# Refining a nanobody against a HEAT repeat protein

The target is a HEAT repeat domain-containing protein from Candidatus Marinimicrobia.

Target sequence: MKRRTVTKAILTLLAVGMITGAVYPYAAEKHETIWLIKTLRSENLGMRVSTAQILAQNGEQKALKPLIRMLKKDVNDFARFSAAVALAQLGNINALDALKFSGRYDRNENVRSMAEDAIFEIKRSEVILALN

Starting nanobody, numbered sequentially along its chain: QVQLQESGGGLVQAGGSLRLSCAASGRTSSIKFSGWFRQAPGKEREFVAAIFSSNGITYDADSVKGRFAISRDNAKNTVYLQMNSLKPEDTAVYYCAALGFVNSPPGRGFLWYWGQGTQVTVSS

Predicted complex (target, then binder):
């Protein structure tokens, strides 16, 4: 393999398999935060779910309130599940009250379970920071 | 890490069928759910279908409900997307994705894994 060919293969593998690689594909998509936040209200379930995932992976704290609304108000249970995943990835303690409500009262068992996992992960991460 | 490899894409006439496969390797026990996303030219990536590892419950996007079916073979660590009654608007690159639990930096206990994509083209 030529050095140039190996370099391209390494960048592709990094995009798939490493933290730096995972960040590179997202950065290359160049999403604008305001546009992404608006897309959380799309009529299309696929767009709402994928947008929640993108905002969370990008660490966009401005998405906190929109994602909390999605968790509490979205009519689709997989969208509410996806909002709980996104909130866990953001790691913002201001999501805890909404997650506690959904973990207790959401009609869907997967949403309740994911909300409980999200609470655990946010609190676990806070404790680890305090100890270290 | 988890690696995902898609296969089964191709060219098919409208009304036809294809089955996509996604083989997972690496730390596959960490996967909470697996699924499919797609991206048509000039459009954003959108969710298609997902299956949960713990209970096998599936979810479909409204645009594919009744036509696509996601399934899993746990022995092979492989997820399938059966696509029936294909339409030209189903033309896209289809990506396999998985959400996994990881021991990661504080505030980030989940990681998305993606395959490289497989092209599906539906002709009139």
């Amino acid at each position: 393999m030529k050095r140039r060919t190996v370099t391209k293969a390494i960048l592709t593998l990094l995009a798939v398999g490493m933290i730096t690689g995972a960040v590179y594909p997202y950065a290359a998509e160049k999403h604008e935060t305001i546009w992404l936040i608006k897309t959380l209200r799309s009529e299309n379930l696929g767009m709402r779910v994928s947008t929640a995932q993108i905002l969370a992976q990008n660490g966009e704290q401005k998405a906190l309130k929109p994602l909390i609304r999605m968790l509490k108000k979205d009519v689709n249970d997989f969208a509410r599940f996806s909002a709980a995943v996104a909130l866990a990835q953001l790691g913002n303690i201001n999501a805890l009250d909404a997650l506690k409500f959904s973990g207790r009262y959401d009609r869907n068992e997967n949403v309740r379970s994911m909300a409980e996992d999200a609470i655990f992960e946010i609190k676990r991460s806070e404790v680890i920071l305090a100890l270290n | 890490q988890v690696q995902l490899q898609e296969s089964g894409g191709g060219l098919v006439q409208a009304g036809g069928s294809l089955r996509l496969s996604c083989a997972a390797s690496g730390r596959t026990s960490s996967i909470k759910f697996s699924g499919w996303f797609r991206q048509a030219p000039g459009k954003e990536r959108e969710f298609v279908a997902a299956i949960f590892s713990s209970n096998g419950i599936t979810y479909d996007a409204d645009s594919v409900k009744g036509r696509f079916a996601i399934s899993r073979d746990n022995a092979k660590n492989t997820v399938y997307l059966q696509m029936n009654s294909l339409k030209p608007e189903d033309t896209a690159v289809y990506y396999c994705a998985a959400l996994g639990f990881v021991n990661s930096p504080p505030g980030r206990g989940f990681l998305w894994y993606w395959g490289q994509g497989t092209q599906v083209t539906v002709s009139s």

All structures and effects on binding described here are computed predictions, not measurements.

## Design 1

How does the binder fare with leucine in place of Phe33 and aspartate in place of Tyr59? It ranks far below the start. Both original rings lie against the target's Phe78, with Phe33 also touching target Phe81 and Tyr59 touching target Asp77. No reliable pose emerges, but lost aromatic packing and repulsion between aspartates are plausible causes.

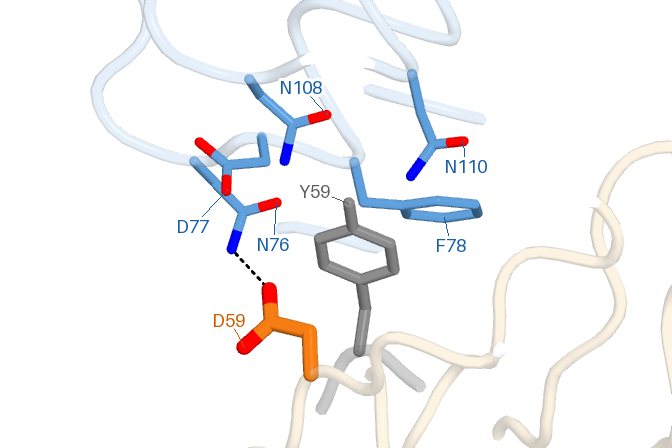
Aspartate (orange) in place of Tyr59 (gray), with target Asp77 and Phe78 (blue). Each close-up shows one of several predicted models, with close polar atoms joined by dashes; the text follows the consensus of the predictions, so the two can differ.

## Design 2

What about arginine in place of Leu99 and isoleucine in place of Leu111, both in CDR3? This design ranks far worse than the start and cannot be placed confidently. Leu99 originally rests on the target's Val85, while Leu111 has no stable contact, so a charge at that hydrophobic spot is the likelier problem.

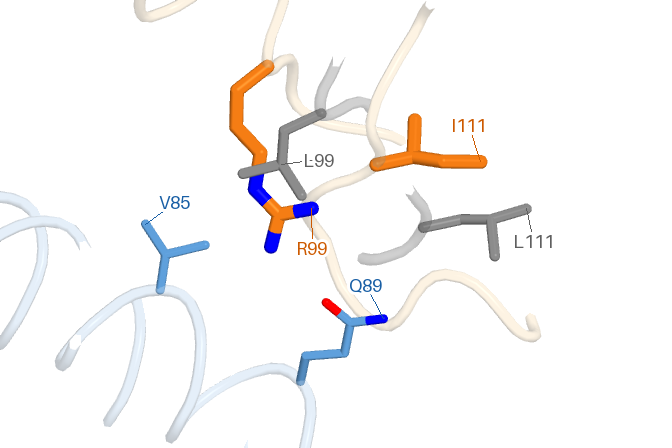
Arginine in place of Leu99 and isoleucine in place of Leu111, with target Val85 and Gln89.

## Design 3

What happens with leucine in place of the binder's Asn55 and glycine in place of Leu99? The design scores below the start, with an uncertain pose. Asn55 only grazes the target's Glu109 and Asn110, so removing the side chain that covers target Val85 may matter more.

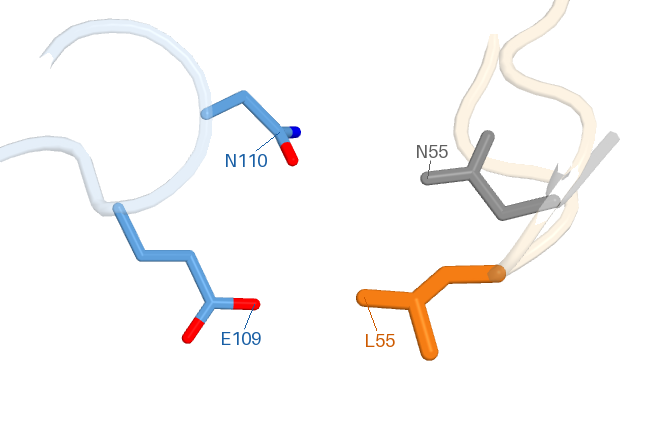
Leucine in place of Asn55, with target Glu109 and Asn110.

## Design 4

Where does the binder land with arginine in place of Phe52 and aspartate in place of Asn103? It ranks lower, and the start remains the running best. Phe52 sits against the target's Phe78 and Phe81, whereas Asn103 just brushes target Arg124. Arginine probably suits the aromatic pair poorly, though there is no dependable pose to check.

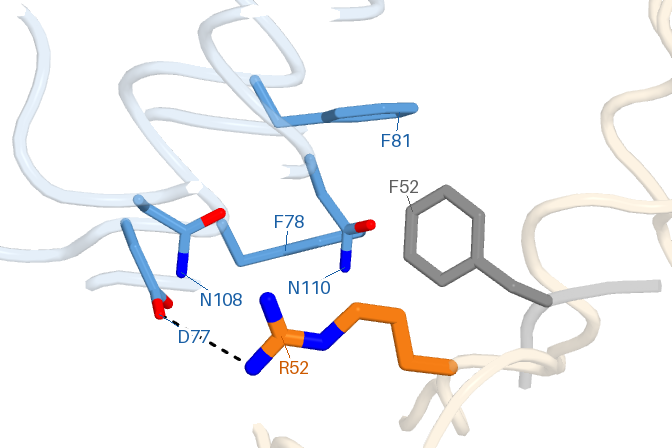
Arginine in place of Phe52, with target Phe78 and Phe81.

## Design 5

What comes of isoleucine in place of the binder's Asn55 and phenylalanine in place of Leu111? The design ranks about level with the start. Asn55's faint contact with target Glu109 and Asn110 disappears, and neither new side chain engages steadily. The binder's Arg108 now leans on target Arg124, where like charges may offset the added packing.

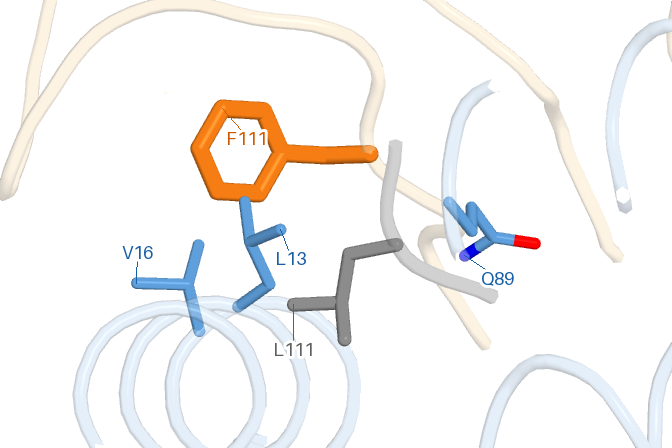
Phenylalanine in place of Leu111, with target Leu13, Val16 and Gln89.

## Design 6

How does the binder respond to asparagine in place of Ala50 and arginine in place of Phe110? It ranks worse than the start. Position 50 still touches the target's Phe78. However, Phe110's packing against target Ala88, Met114 and Glu121 gives way to a glancing contact with Gln89, and the pose shifts. New CDR3 contacts elsewhere apparently fail to compensate.

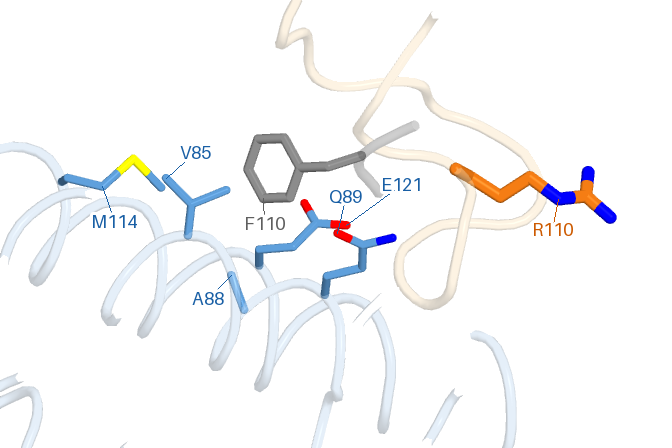
Arginine in place of Phe110, with target Ala88, Gln89, Met114 and Glu121.

## Design 7

What follows from arginine in place of Ser54 in CDR2 and lysine in place of Gly109 in CDR3? The design scores far above the start and becomes the running best. Where serine has no steady partner, Arg54 forms a salt bridge with the target's Glu109. Position 109 of the binder trades a light touch on target Glu121 for a like charge near target Arg124, so the bridge is the likelier benefit, although neither change is tested alone.

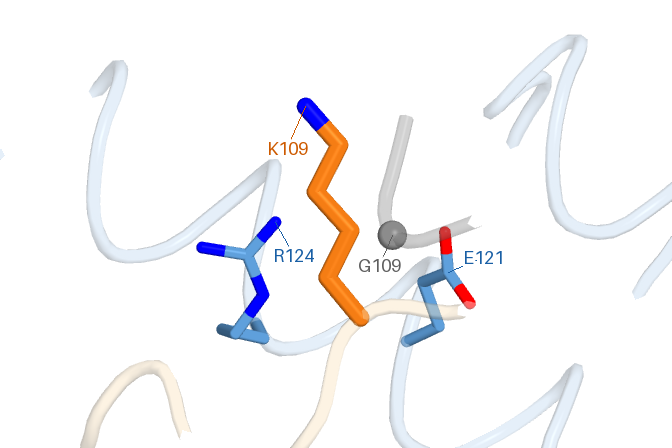
Lysine in place of Gly109, with target Glu121 and Arg124.

## Design 8

What if this binder takes arginine in place of Lys32 and histidine in place of Ala50? It ranks far lower, with no trustworthy pose. In the running best, Lys32 lies against the target's Phe81 and Ala50 against its Phe78. Both replacements are bulkier and may crowd those rings.

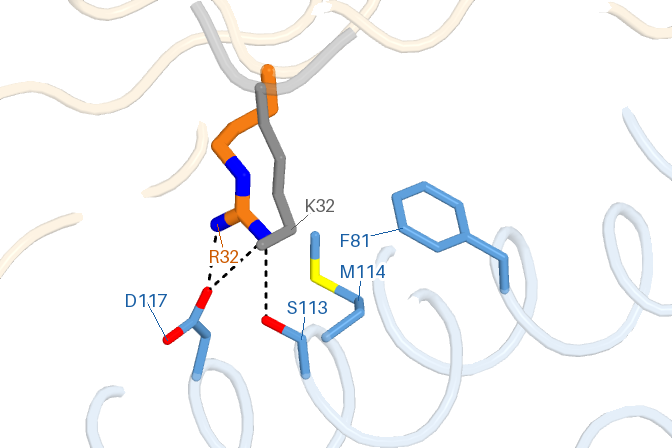
Arginine in place of Lys32, with target Phe81 and Asp117.

## Design 9

What does tyrosine in place of both Phe33 and Phe52 do to the binder? It scores far below the running best. The rings keep their contacts with target Phe78 and Phe81, and hydrogen bonds appear elsewhere, although the binder's Leu99 leaves Phe81. These contacts do not explain so large a drop; burying polar hydroxyls is one possible cost.

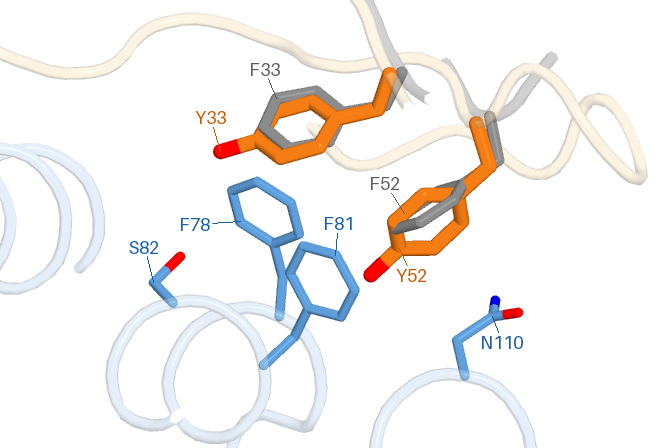
Tyrosine in place of Phe33 and Phe52, with target Phe78 and Phe81.

## Design 10

How about asparagine in place of the binder's Ile57 and tryptophan in place of Pro106? The design ranks about the same as the running best, and neither change is kept. Position 57 still only skims target Asn110. Tryptophan exchanges proline's packing on target Arg124 for a backbone hydrogen bond to it and contact with target Ile128, seemingly an even trade.

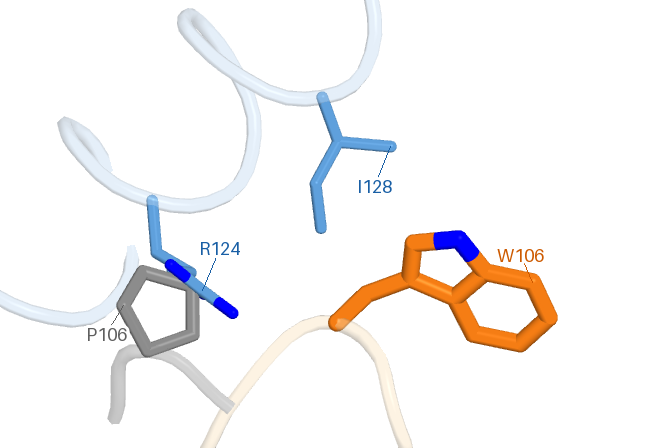
Tryptophan in place of Pro106, with target Arg124 and Ile128 and the old binder overlaid on the new pose.

## Design 11

Where do aspartate in place of Ile57 and histidine in place of Phe110 leave the binder? It ranks higher than the running best, and both changes carry forward. Asp57 turns a marginal contact with the target's Asn110 into a hydrogen bond. His110 preserves the packing on target Met114 and Asp117 and the backbone bond to Glu121, while adding another hydrogen bond to that glutamate. Either polar addition could account for the gain.

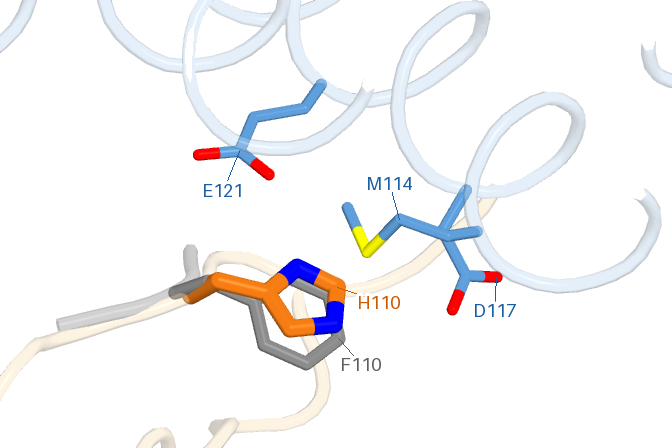
Histidine in place of Phe110, with target Met114, Asp117 and Glu121.

## Design 12

What is the effect of leucine in place of Phe101 and isoleucine in place of Leu111 in CDR3? The design scores above the running best and replaces it. Neither old residue has a steady contact, and of the new ones only Leu101 grazes the target, at Asp117. The benefit may come from the loop settling differently: its Ser104 gains a backbone hydrogen bond to target Arg124, and its Pro106 reaches target Val127 and Ile128.

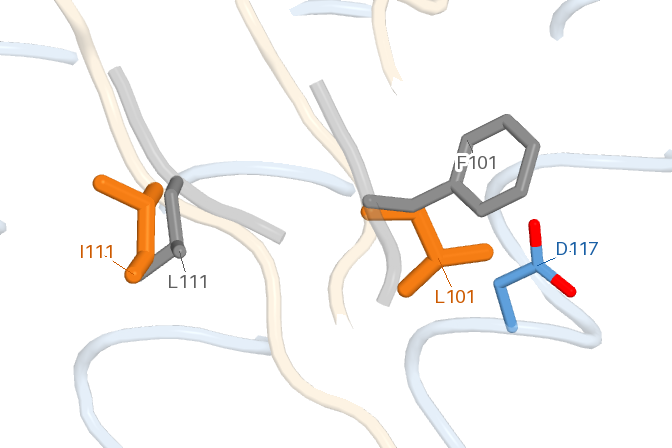
Leucine in place of Phe101 and isoleucine in place of Leu111, with target Asp117.

## Design 13

How does the binder do with tyrosine in place of Asp57 and valine in place of Arg108? It ranks worse than the running best. Position 57 loses its hydrogen bond to the target's Asn110, as does the binder's Tyr59. Position 108 makes only slight contacts before and after, so the lost bonds seem the stronger explanation.

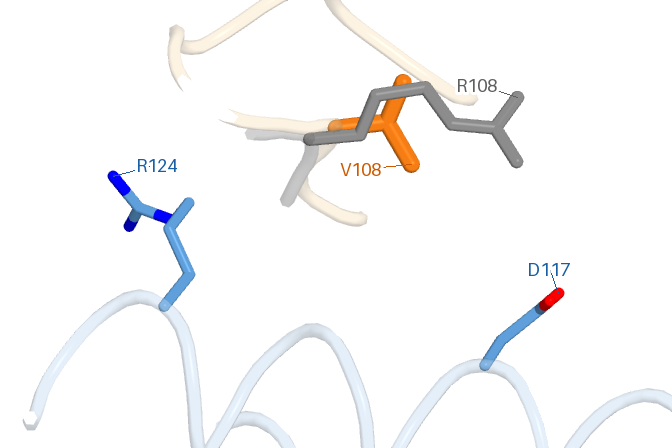
Valine in place of Arg108, with target Asp117 and Arg124.

## Design 14

What if CDR2 carries aspartate in place of Phe52 and glutamate in place of Asp57? The result ranks far below the running best. Asp52 hydrogen-bonds to target Asn110 but gives up the ring's packing on target Phe78 and Phe81, while the longer Glu57 loses its bond to Asn110. One polar contact seems a poor exchange for both.

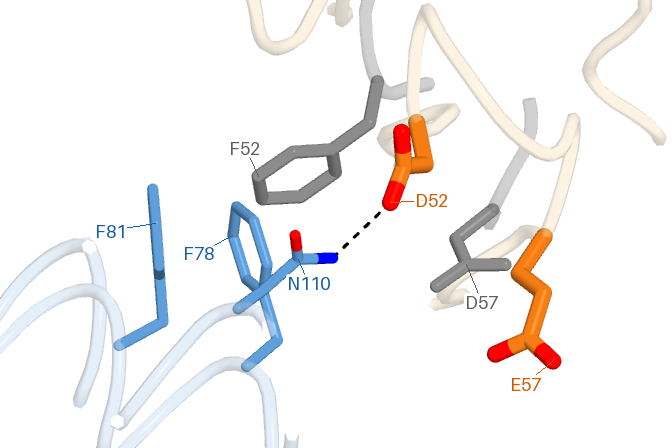
Aspartate in place of Phe52 and glutamate in place of Asp57, with target Phe78, Phe81 and Asn110.

## Design 15

What results from serine in place of the binder's Arg54 and glutamine in place of Leu99? Against the running best, this ranks far worse. Ser54 bonds to target Asn110, but the salt bridge to target Glu109 is gone. Gln99 retains leucine's contact with target Val85 but not Phe81. Both losses may contribute.

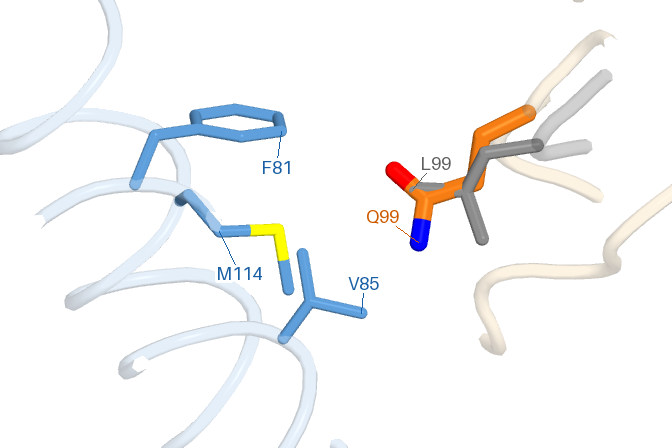
Glutamine in place of Leu99, with target Phe81 and Val85.

## Design 16

How does the binder fare with tyrosine in place of Phe33 and alanine in place of Gly107? It scores below the running best. Tyr33 still meets target Phe78 and Phe81, while position 107's light touch moves from target Arg124 to Ile128. The binder's Ser104 and Pro106 let go of Arg124, although its Arg108 gains a salt bridge with target Asp117. Either the hydroxyl or the rearranged loop could be responsible.

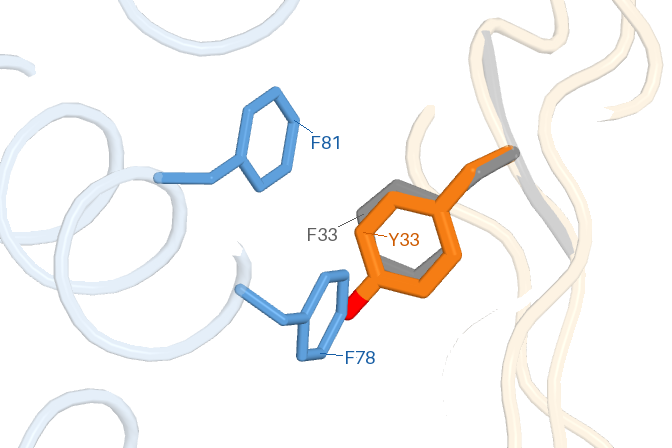
Tyrosine in place of Phe33, with target Phe78 and Phe81.

## What this target wants

Design 12 is the best overall, ranking far above the start with a confidently predicted interface. It carries Arg54, Asp57, Leu101, Lys109, His110 and Ile111.

Its sequence: QVQLQESGGGLVQAGGSLRLSCAASGRTSSIKFSGWFRQAPGKEREFVAAIFSRNGDTYDADSVKGRFAISRDNAKNTVYLQMNSLKPEDTAVYYCAALGLVNSPPGRKHIWYWGQGTQVTVSS

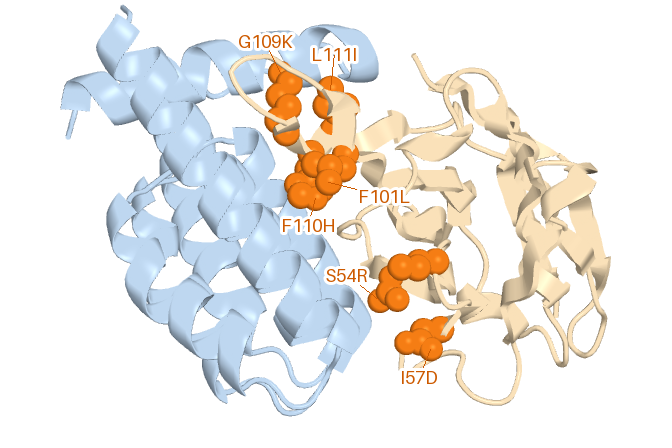
The final complex, with the target pale blue, the binder pale orange and the changed side chains as orange spheres.

The predictions favor a hydrophobic core over the target's Phe78, Phe81 and Val85, built from phenylalanine at binder positions 33 and 52, a small residue at 50 and leucine at 99. The framework's Phe37 and residues 44 to 47 add contacts whose importance is untested.

Around that core, they favor matched polar groups on the binder: arginine at 54 for target Glu109, aspartate at 57 and tyrosine at 59 for target Asn110, lysine at 32 for target Asp117, and histidine at 110 for target Glu121. They also favor keeping CDR3's Ser104 and Pro106 against target Arg124.

Designs that put charge, hydroxyls or extra bulk into the core, or strip away its packing, rank lower. Because every design pairs two changes, each single-position preference remains an inference.